The target was ergosterol biosynthetic protein 28 from Mesangiospermae.

Target sequence: MKPLGWWLMLVGLLRLASVWFGFFDIWALRLAVFSKTTMTDVHGRTFGVWTFLTCTLCFLCAFNLDNKPLYTATFLSFIYAFGHFLTEYFIYHTMAIANLTTVGIFAGTSIVWMLLQWNAHQPRNDLKVE

Starting minibinder: EKEKIKEIIKKIFKFFLKIQIDNAIEALKEYKKIGPSPETLKHLIFFKILQIIQTKVMPKLFLKELD

Predicted structure:
Amino acid sequence: MKPLGWWLMLVGLLRLASVWFGFFDIWALRLAVFSKTTMTDVHGRTFGVWTFLTCTLCFLCAFNLDNKPLYTATFLSFIYAFGHFLTEYFIYHTMAIANLTTVGIFAGTSIVWMLLQWNAHQPRNDLKVE
Amino acid sequence: EKEKIKEIIKKIFKFFLKIQIDNAIEALKEYKKIGPSPETLKHLIFFKILQIIQTKVMPKLFLKELD
């Protein structure tokens, strides 16, 4: 497995942990991501549902780096997450700087990494099974 | 010029390490203020795991991809 694939697996596991916190321990989720605001139970579950989808994208993409639609969808999931964190910190003031830097480094690194490797995986996906 | 790109990347990871040191100081201040409990211990353990991943695992994998 390529190093990007291992990274996506790792980030997917972290997203899965966030799903667990969103459903069953919103105190932990709030402290990790939105420590300057309150979080209702439905907010935690909604964040969990969204994050579960993006976690699924990470796992699928990690084993299918040559699938361009999947790669693009996974990339966009990091763009949406990074944009969400930036707006929540700078515009809505729901995040502490520690929240932003911790989650932002994961999202930002993933964005840059996937951009740099965008074309590196293309030649393998033309083999036909059968 | 590939070496220039690697030097820039190493500087960026060094900057990330400095950020995570500052976050660790703030987490310890928060732990001291709130006090020990199962919830604060979970927070410290989770933060420590994230810090290790960002400082040890992420740079290793990213630089290996560039090789």

Every structure and binding outcome here was predicted, and nothing was measured.

Candidate 1 was L50V+E65D, both in the binder's second helix. Leu50 had packed against target Leu14, Thr102 and Phe106, while Glu65 touched target Pro3, Trp113 and Gln117 and hydrogen-bonded to the Leu4 backbone. Our model estimated that the pair boosted binding, and it became the current lead. Val50 kept only Phe106, Asp65 hydrogen-bonded to Trp113 instead, and binder Gln20 gained a hydrogen bond to Thr102. The shorter acid may have suited the tryptophan's ring NH.

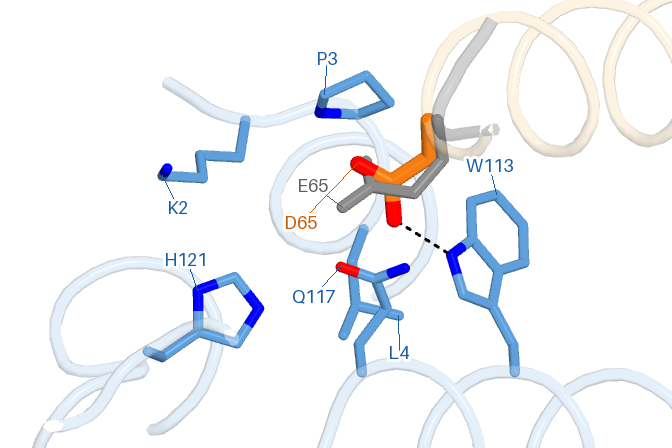
E65D beside target Pro3, Leu4, Trp113 and Gln117, with the old side chain gray, the new one orange and the target blue. Here and below, any dashes link polar atoms that lie close in one sampled model; some don't hold up in repeat predictions, and the text doesn't count them.

Candidate 2, V50A+Q54Y, changed neighboring turns of helix 2. Both old residues touched target Phe106, and Gln54 also met Ile105 and hydrogen-bonded to the Thr102 backbone. The pair was likely a major setback. No reliable pose emerged, though a bulky tyrosine might have crowded the interface.

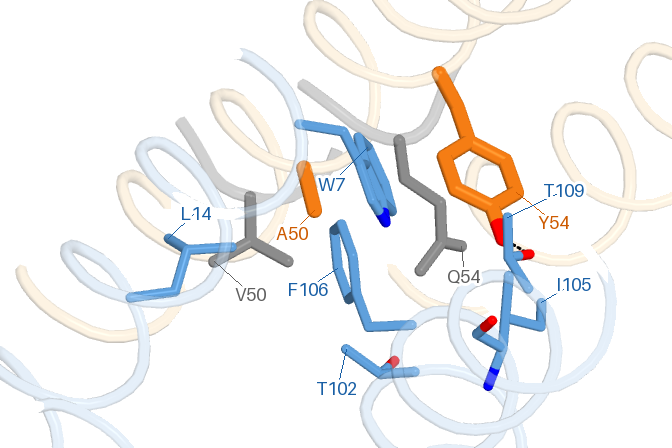
Q54Y and V50A near target Leu14, Thr102, Ile105 and Phe106.

Candidate 3 was E39K+M58E+K64A, along helix 2. Glu39 had touched target Trp27, Met58 lay against Trp7, Ile105 and Thr109, and Lys64 met Pro3. We flagged it as probably looser than the current lead. Lys39 and Ala64 kept their partners. Glu58 hydrogen-bonded to Thr109 but lost Ile105, and binder Gln20 lost its hydrogen bond. A charge in this greasy patch was plausibly costly.

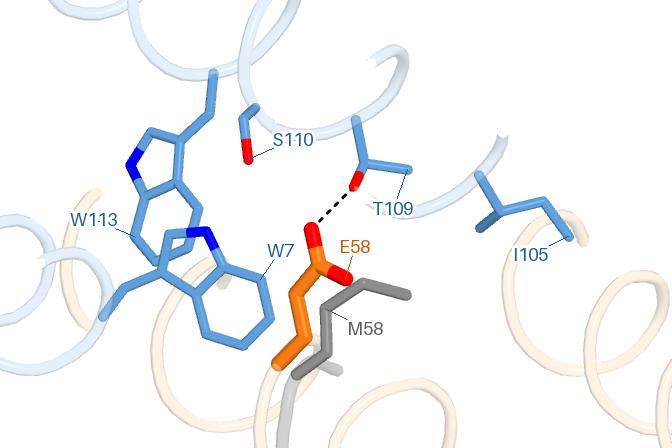
M58E among target Trp7, Ile105 and Thr109.

Candidate 4, E39K+V50L+D65E, altered the residues contacting target Trp27, Phe106 and Trp113, respectively. It probably left the binder holding the target less tightly. Leu50 regained Leu14, but Glu65 returned to the Leu4 backbone and binder Gln20 lost its bond to Thr102. This reversal supported the Val50 and Asp65 pairing, although Lys39 complicated the comparison.

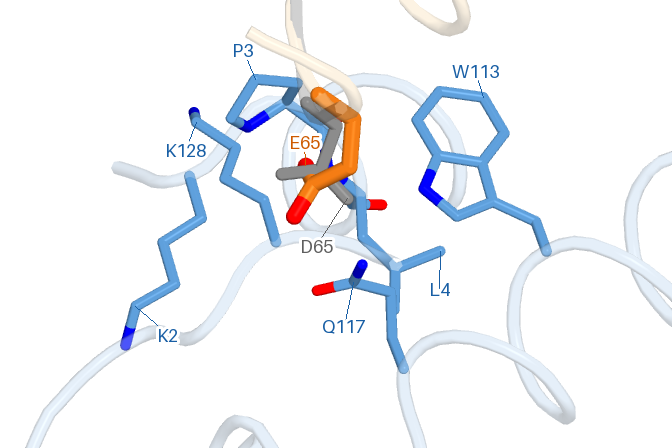
D65E near target Pro3, Leu4, Trp113 and Gln117.

Candidate 5 was Q20E+F46A+K64P. Gln20, in helix 1, had hydrogen-bonded to target Thr102; in helix 2, Phe46 covered target Ala17 and Phe21, and Lys64 touched Pro3. Our model estimated that these changes diminished binding. The placement was uncertain, so added charge, lost aromatic packing and a helix-breaking proline all remained suspects.

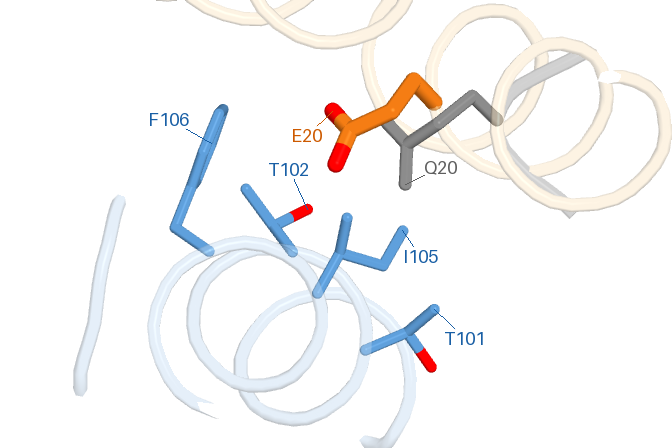
Q20E near target Thr101, Thr102 and Ile105.

Candidate 6 was N23Y+K64E. Asn23, in helix 1, had touched target Ala98 and hydrogen-bonded to Thr101, while Lys64 met Pro3. This was likely a large step backward. With no dependable pose, the cause was unclear, though tyrosine may have been too long to replace asparagine's bond.

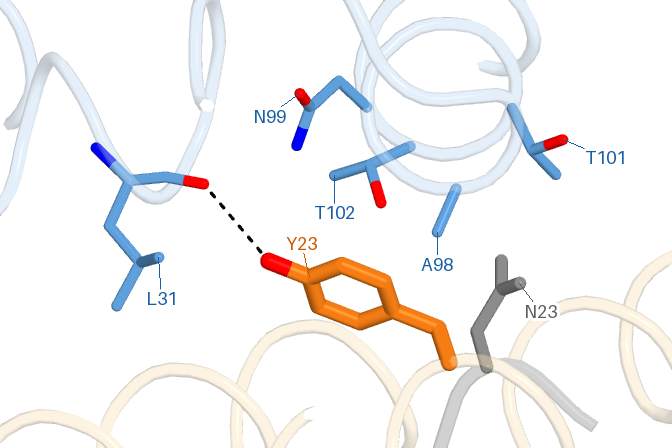
N23Y near target Ala98, Thr101 and Thr102.

Candidate 7 was I19F+P36V+E39K. Ile19, in helix 1, had touched target Thr101, Pro36 in the connecting loop had no steady partner, and Glu39 met target Trp27. We flagged it as probably tighter, making it the current lead. Phe19 kept Thr101, Val36 took over Trp27, and Lys39 only grazed Phe24 and Asp25. The binder shifted: its Phe46 and Val50 lost their contacts, while its Phe13 reached target Thr109 and its Gln20 packed against Thr102 and Ile105. The new seating may have mattered more than any single side chain.

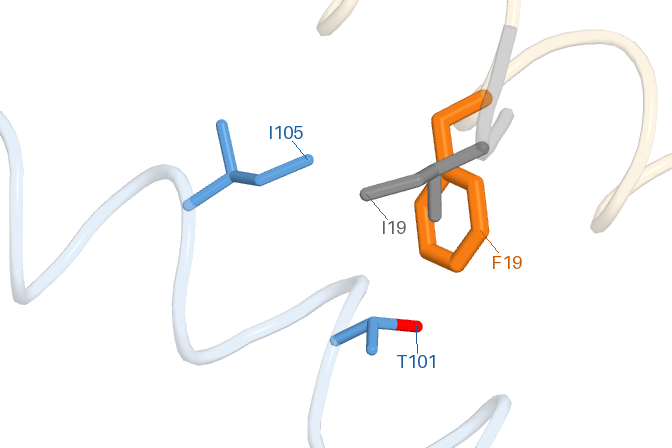
I19F beside target Thr101 and Ile105.

Candidate 8, F16L+K64E, replaced helix 1's contact with target Ile105 and helix 2's Lys64, beside target Pro3. It probably left binding weaker. Both contacts survived, but binder Phe13 lost Thr109 and Met58 lost Phe106. The larger ring at position 16 may have steadied neighboring packing, though the charge reversal could also have mattered.

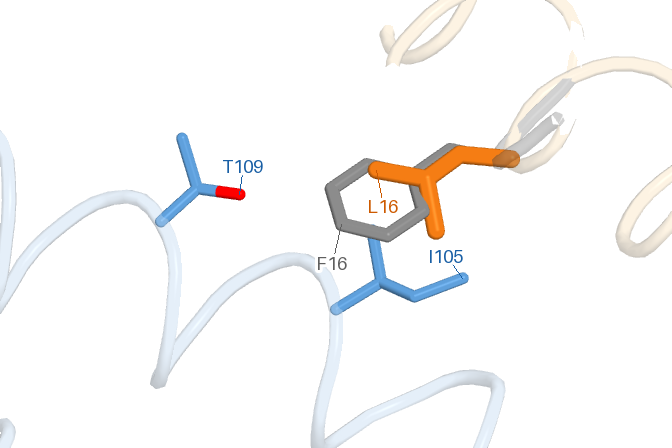
F16L near target Ile105 and Thr109.

Candidate 9 was F13L+F47Y. Phe13, in helix 1, had rested on target Thr109, and Phe47, in helix 2, sat among target Leu14, Ala17, Phe21 and Ala32. Our model estimated that the pair reduced binding. Tyr47 retained those partners and hydrogen-bonded to Ser18, but binder Leu13 made no steady contact. The new bond perhaps failed to repay lost packing or the cost of burying a hydroxyl.

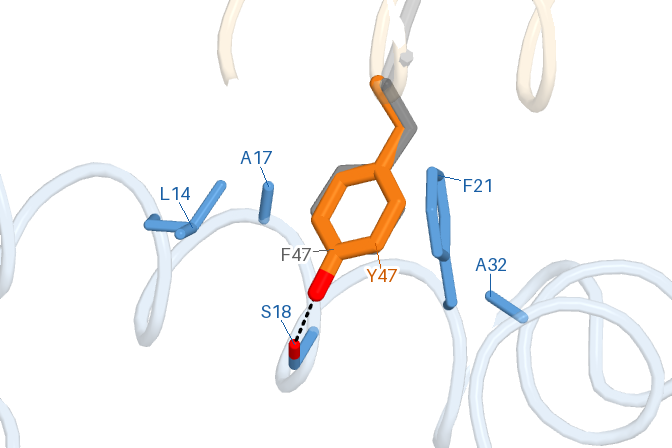
F47Y among target Leu14, Ala17, Ser18, Phe21 and Ala32.

Candidate 10 was Q51F+M58I+D65S, all in helix 2. Gln51 had touched target Phe106, Met58 met Trp7, Phe106 and Thr109, and Asp65 touched Pro3 and hydrogen-bonded to Trp113. It was likely a severe setback. No trustworthy pose resulted; stiffer bulk near Phe106 and loss of the carboxylate were both possible causes.

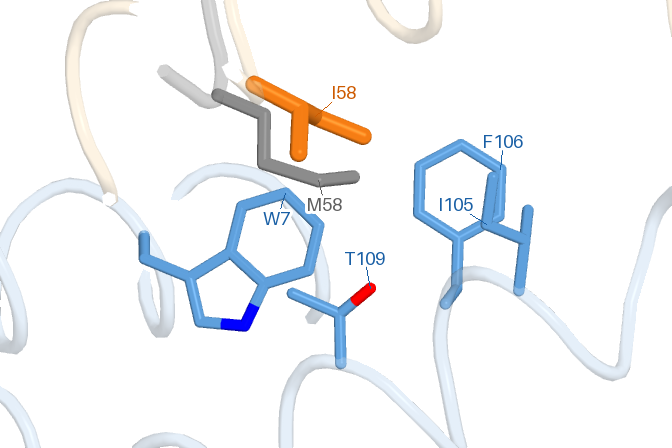
M58I near target Trp7, Phe106 and Thr109.

Candidate 11, F19E+Y31E+I34K, changed helix 1, where Phe19 had touched target Thr101 and both Tyr31 and Ile34 met target Leu31. We flagged it as probably looser than the current lead. Glu31 kept its contact, but Glu19 and Lys34 had no steady partners. Despite small gains elsewhere, charged groups seemed poor substitutes for nonpolar packing.

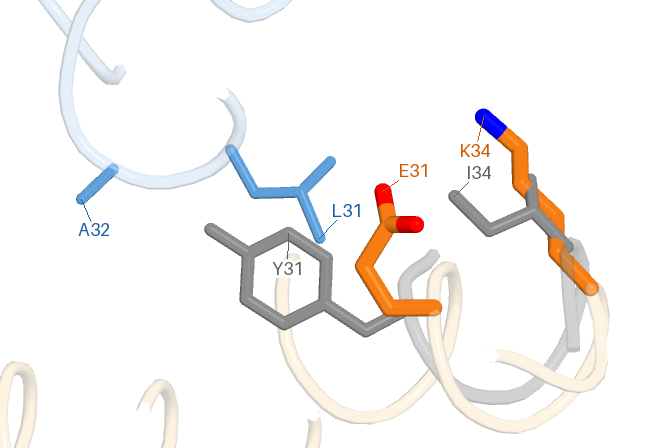
Y31E and I34K near target Leu31 and Ala32.

Candidate 12 was F16V+H43V+Q54V. Phe16 had touched target Ile105. In helix 2, His43 met target Trp20 and Phe21 and hydrogen-bonded to Asp25, while Gln54 touched Leu10, Leu14 and Phe106 and bonded to the Leu10 backbone. The changes probably loosened the binder's grip. Val16 kept Ile105, Val43 kept only Phe21, and Val54 met Trp7, Leu14 and Phe106. Both hydrogen bonds disappeared, as did binder Thr40's bond to Asp25, suggesting that this acid needed polar partners.

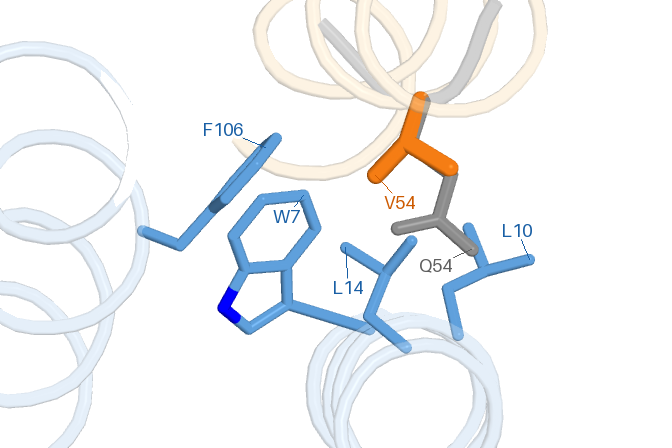
Q54V among target Trp7, Leu10, Leu14 and Phe106.

Candidate 13 was F16L+F62I. Phe16 had touched target Ile105, and Phe62, late in helix 2, covered target Trp113 and Leu116. Our model estimated that the pair weakened binding. Leu16 kept its partner, but Ile62 lost Leu116 and binder Gln20 left Thr102. The smaller side chains probably covered this nonpolar surface less fully.

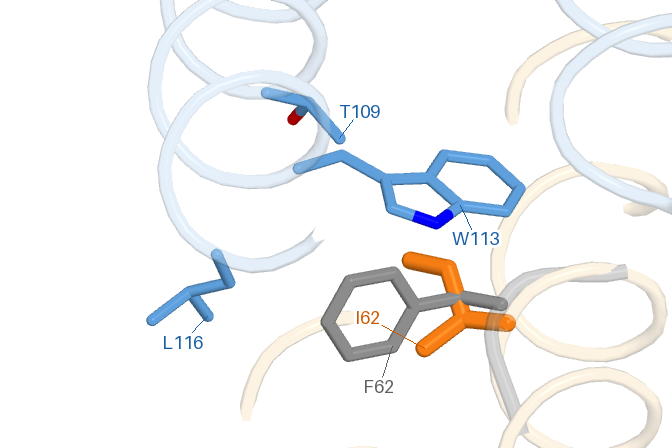
F62I near target Thr109, Trp113 and Leu116.

Candidate 14 was Q54A+M58G, a turn apart in helix 2. Gln54 had contacted target Leu10, Leu14 and Phe106, with a hydrogen bond to the Leu10 backbone, and Met58 met Trp7, Phe106 and Thr109. This was likely a large improvement, and it became the current lead. Ala54 kept Leu10 and Phe106, while Gly58 only brushed Trp7 and Trp113. Binder Gln20 lost Thr102, but Phe19 reached target Ala98, Val50 reached target Leu13, and Lys39 hydrogen-bonded to the Phe24 backbone. Removing bulk may have let the helix settle closer, outweighing glycine's usual cost to helix stability.

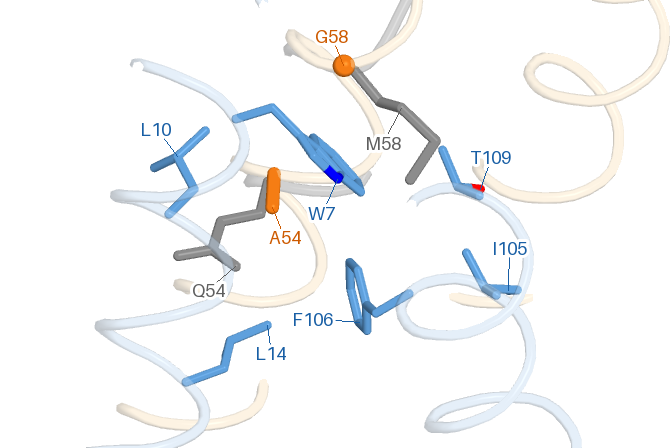
Q54A and M58G near target Trp7, Leu10, Phe106 and Thr109.

Candidate 15 was F47L+D65G. Phe47 had sat among target Leu14, Ala17, Phe21 and Ala32, while Asp65 touched Pro3 and hydrogen-bonded to Trp113 and Gln117. We flagged it as probably looser than the current lead. Leu47 retained only Phe21, and Gly65 only a backbone hydrogen bond to Gln117. Two anchors had apparently been weakened at once.

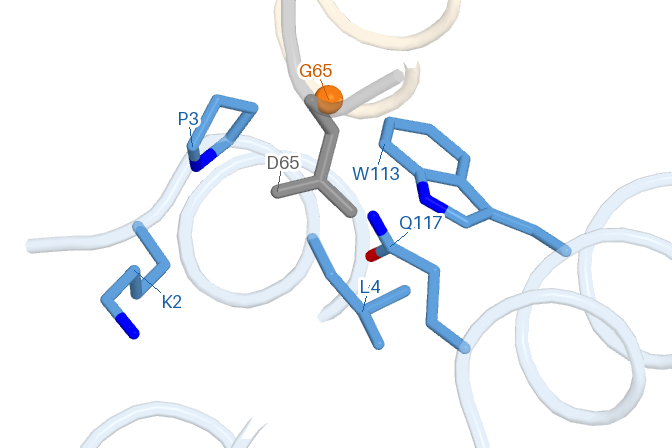
D65G near target Pro3, Trp113 and Gln117.

Candidate 16 was Q20W+D65V. Gln20 had rested against target Ile105, and Asp65 hydrogen-bonded to target Trp113 and Gln117. The pair probably left the binder holding far less tightly. No credible pose was found, but valine's side chain could not make those bonds, and tryptophan may have been too large.

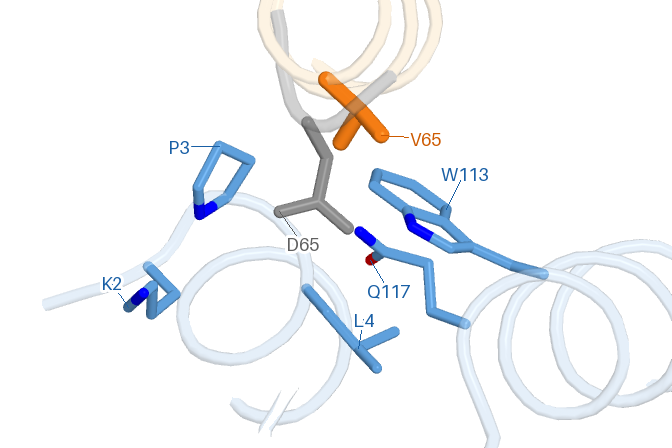
D65V near target Pro3, Trp113 and Gln117.

Candidate 17 was Y31H+L44N. Tyr31, in helix 1, and Leu44, in helix 2, had both touched target Leu31, with Leu44 also meeting Ala28. Our model estimated that binding was essentially unchanged, so the current lead stayed. His31 kept its contact, Asn44 kept only Ala28, and binder Leu66 reached target Gln117 while Ile34 lost Leu31. This patch seemed tolerant of uncharged polar groups.

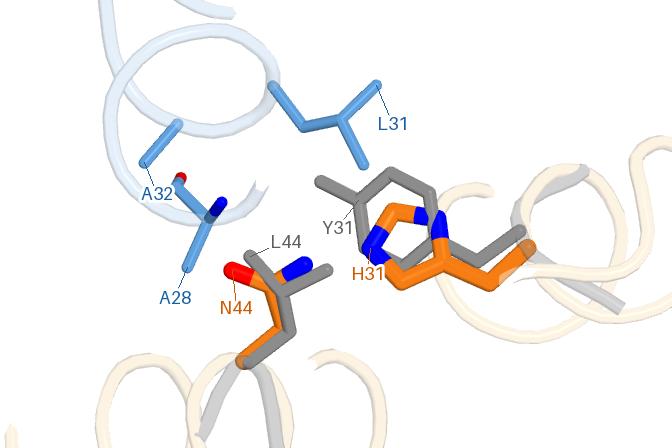
L44N and Y31H near target Ala28, Leu31 and Ala32.

The best design overall was candidate 14, carrying I19F+P36V+E39K+L50V+Q54A+M58G+E65D. It had a confidently modelled interface and was predicted to bind far better than the start.

Final sequence: EKEKIKEIIKKIFKFFLKFQIDNAIEALKEYKKIGVSPKTLKHLIFFKIVQIIATKVGPKLFLKDLD

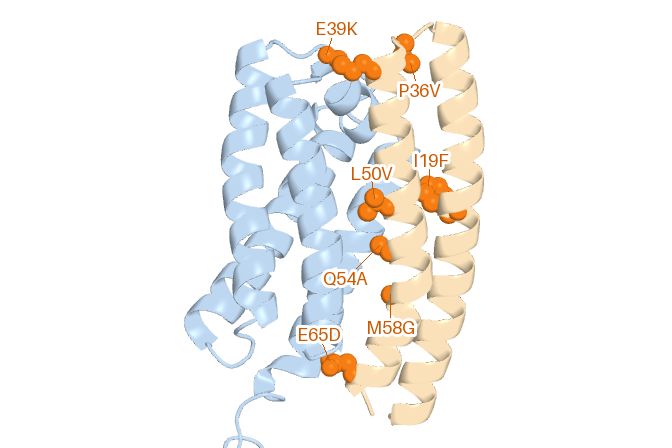
The final complex, with the target pale blue, the binder pale orange and the changed side chains as orange spheres.

The predictions favored a largely nonpolar binder face with polar anchors at either end. Binder Phe13, Phe16 and Phe19 covered the target stretch from Ala98 to Thr109. Binder Phe47 sat among target Leu14, Ala17, Phe21 and Ala32, Val36 met Trp27, and Leu61 and Phe62 packed on Trp113. Between the aromatic residues of helix 2, the models preferred very small residues at 54 and 58, facing target Leu10, Phe106 and Trp7. Target Asp25 took hydrogen bonds from binder Thr40 and His43, while target Trp113 and Gln117 were best served by the short acid Asp65.

The predictions disfavored shrinking those phenylalanines, charging the nonpolar contacts, placing bulky rings at binder positions 20, 23, 51 or 54, and replacing His43 or Asp65. Every candidate combined changes, so none of these preferences was established for one position alone.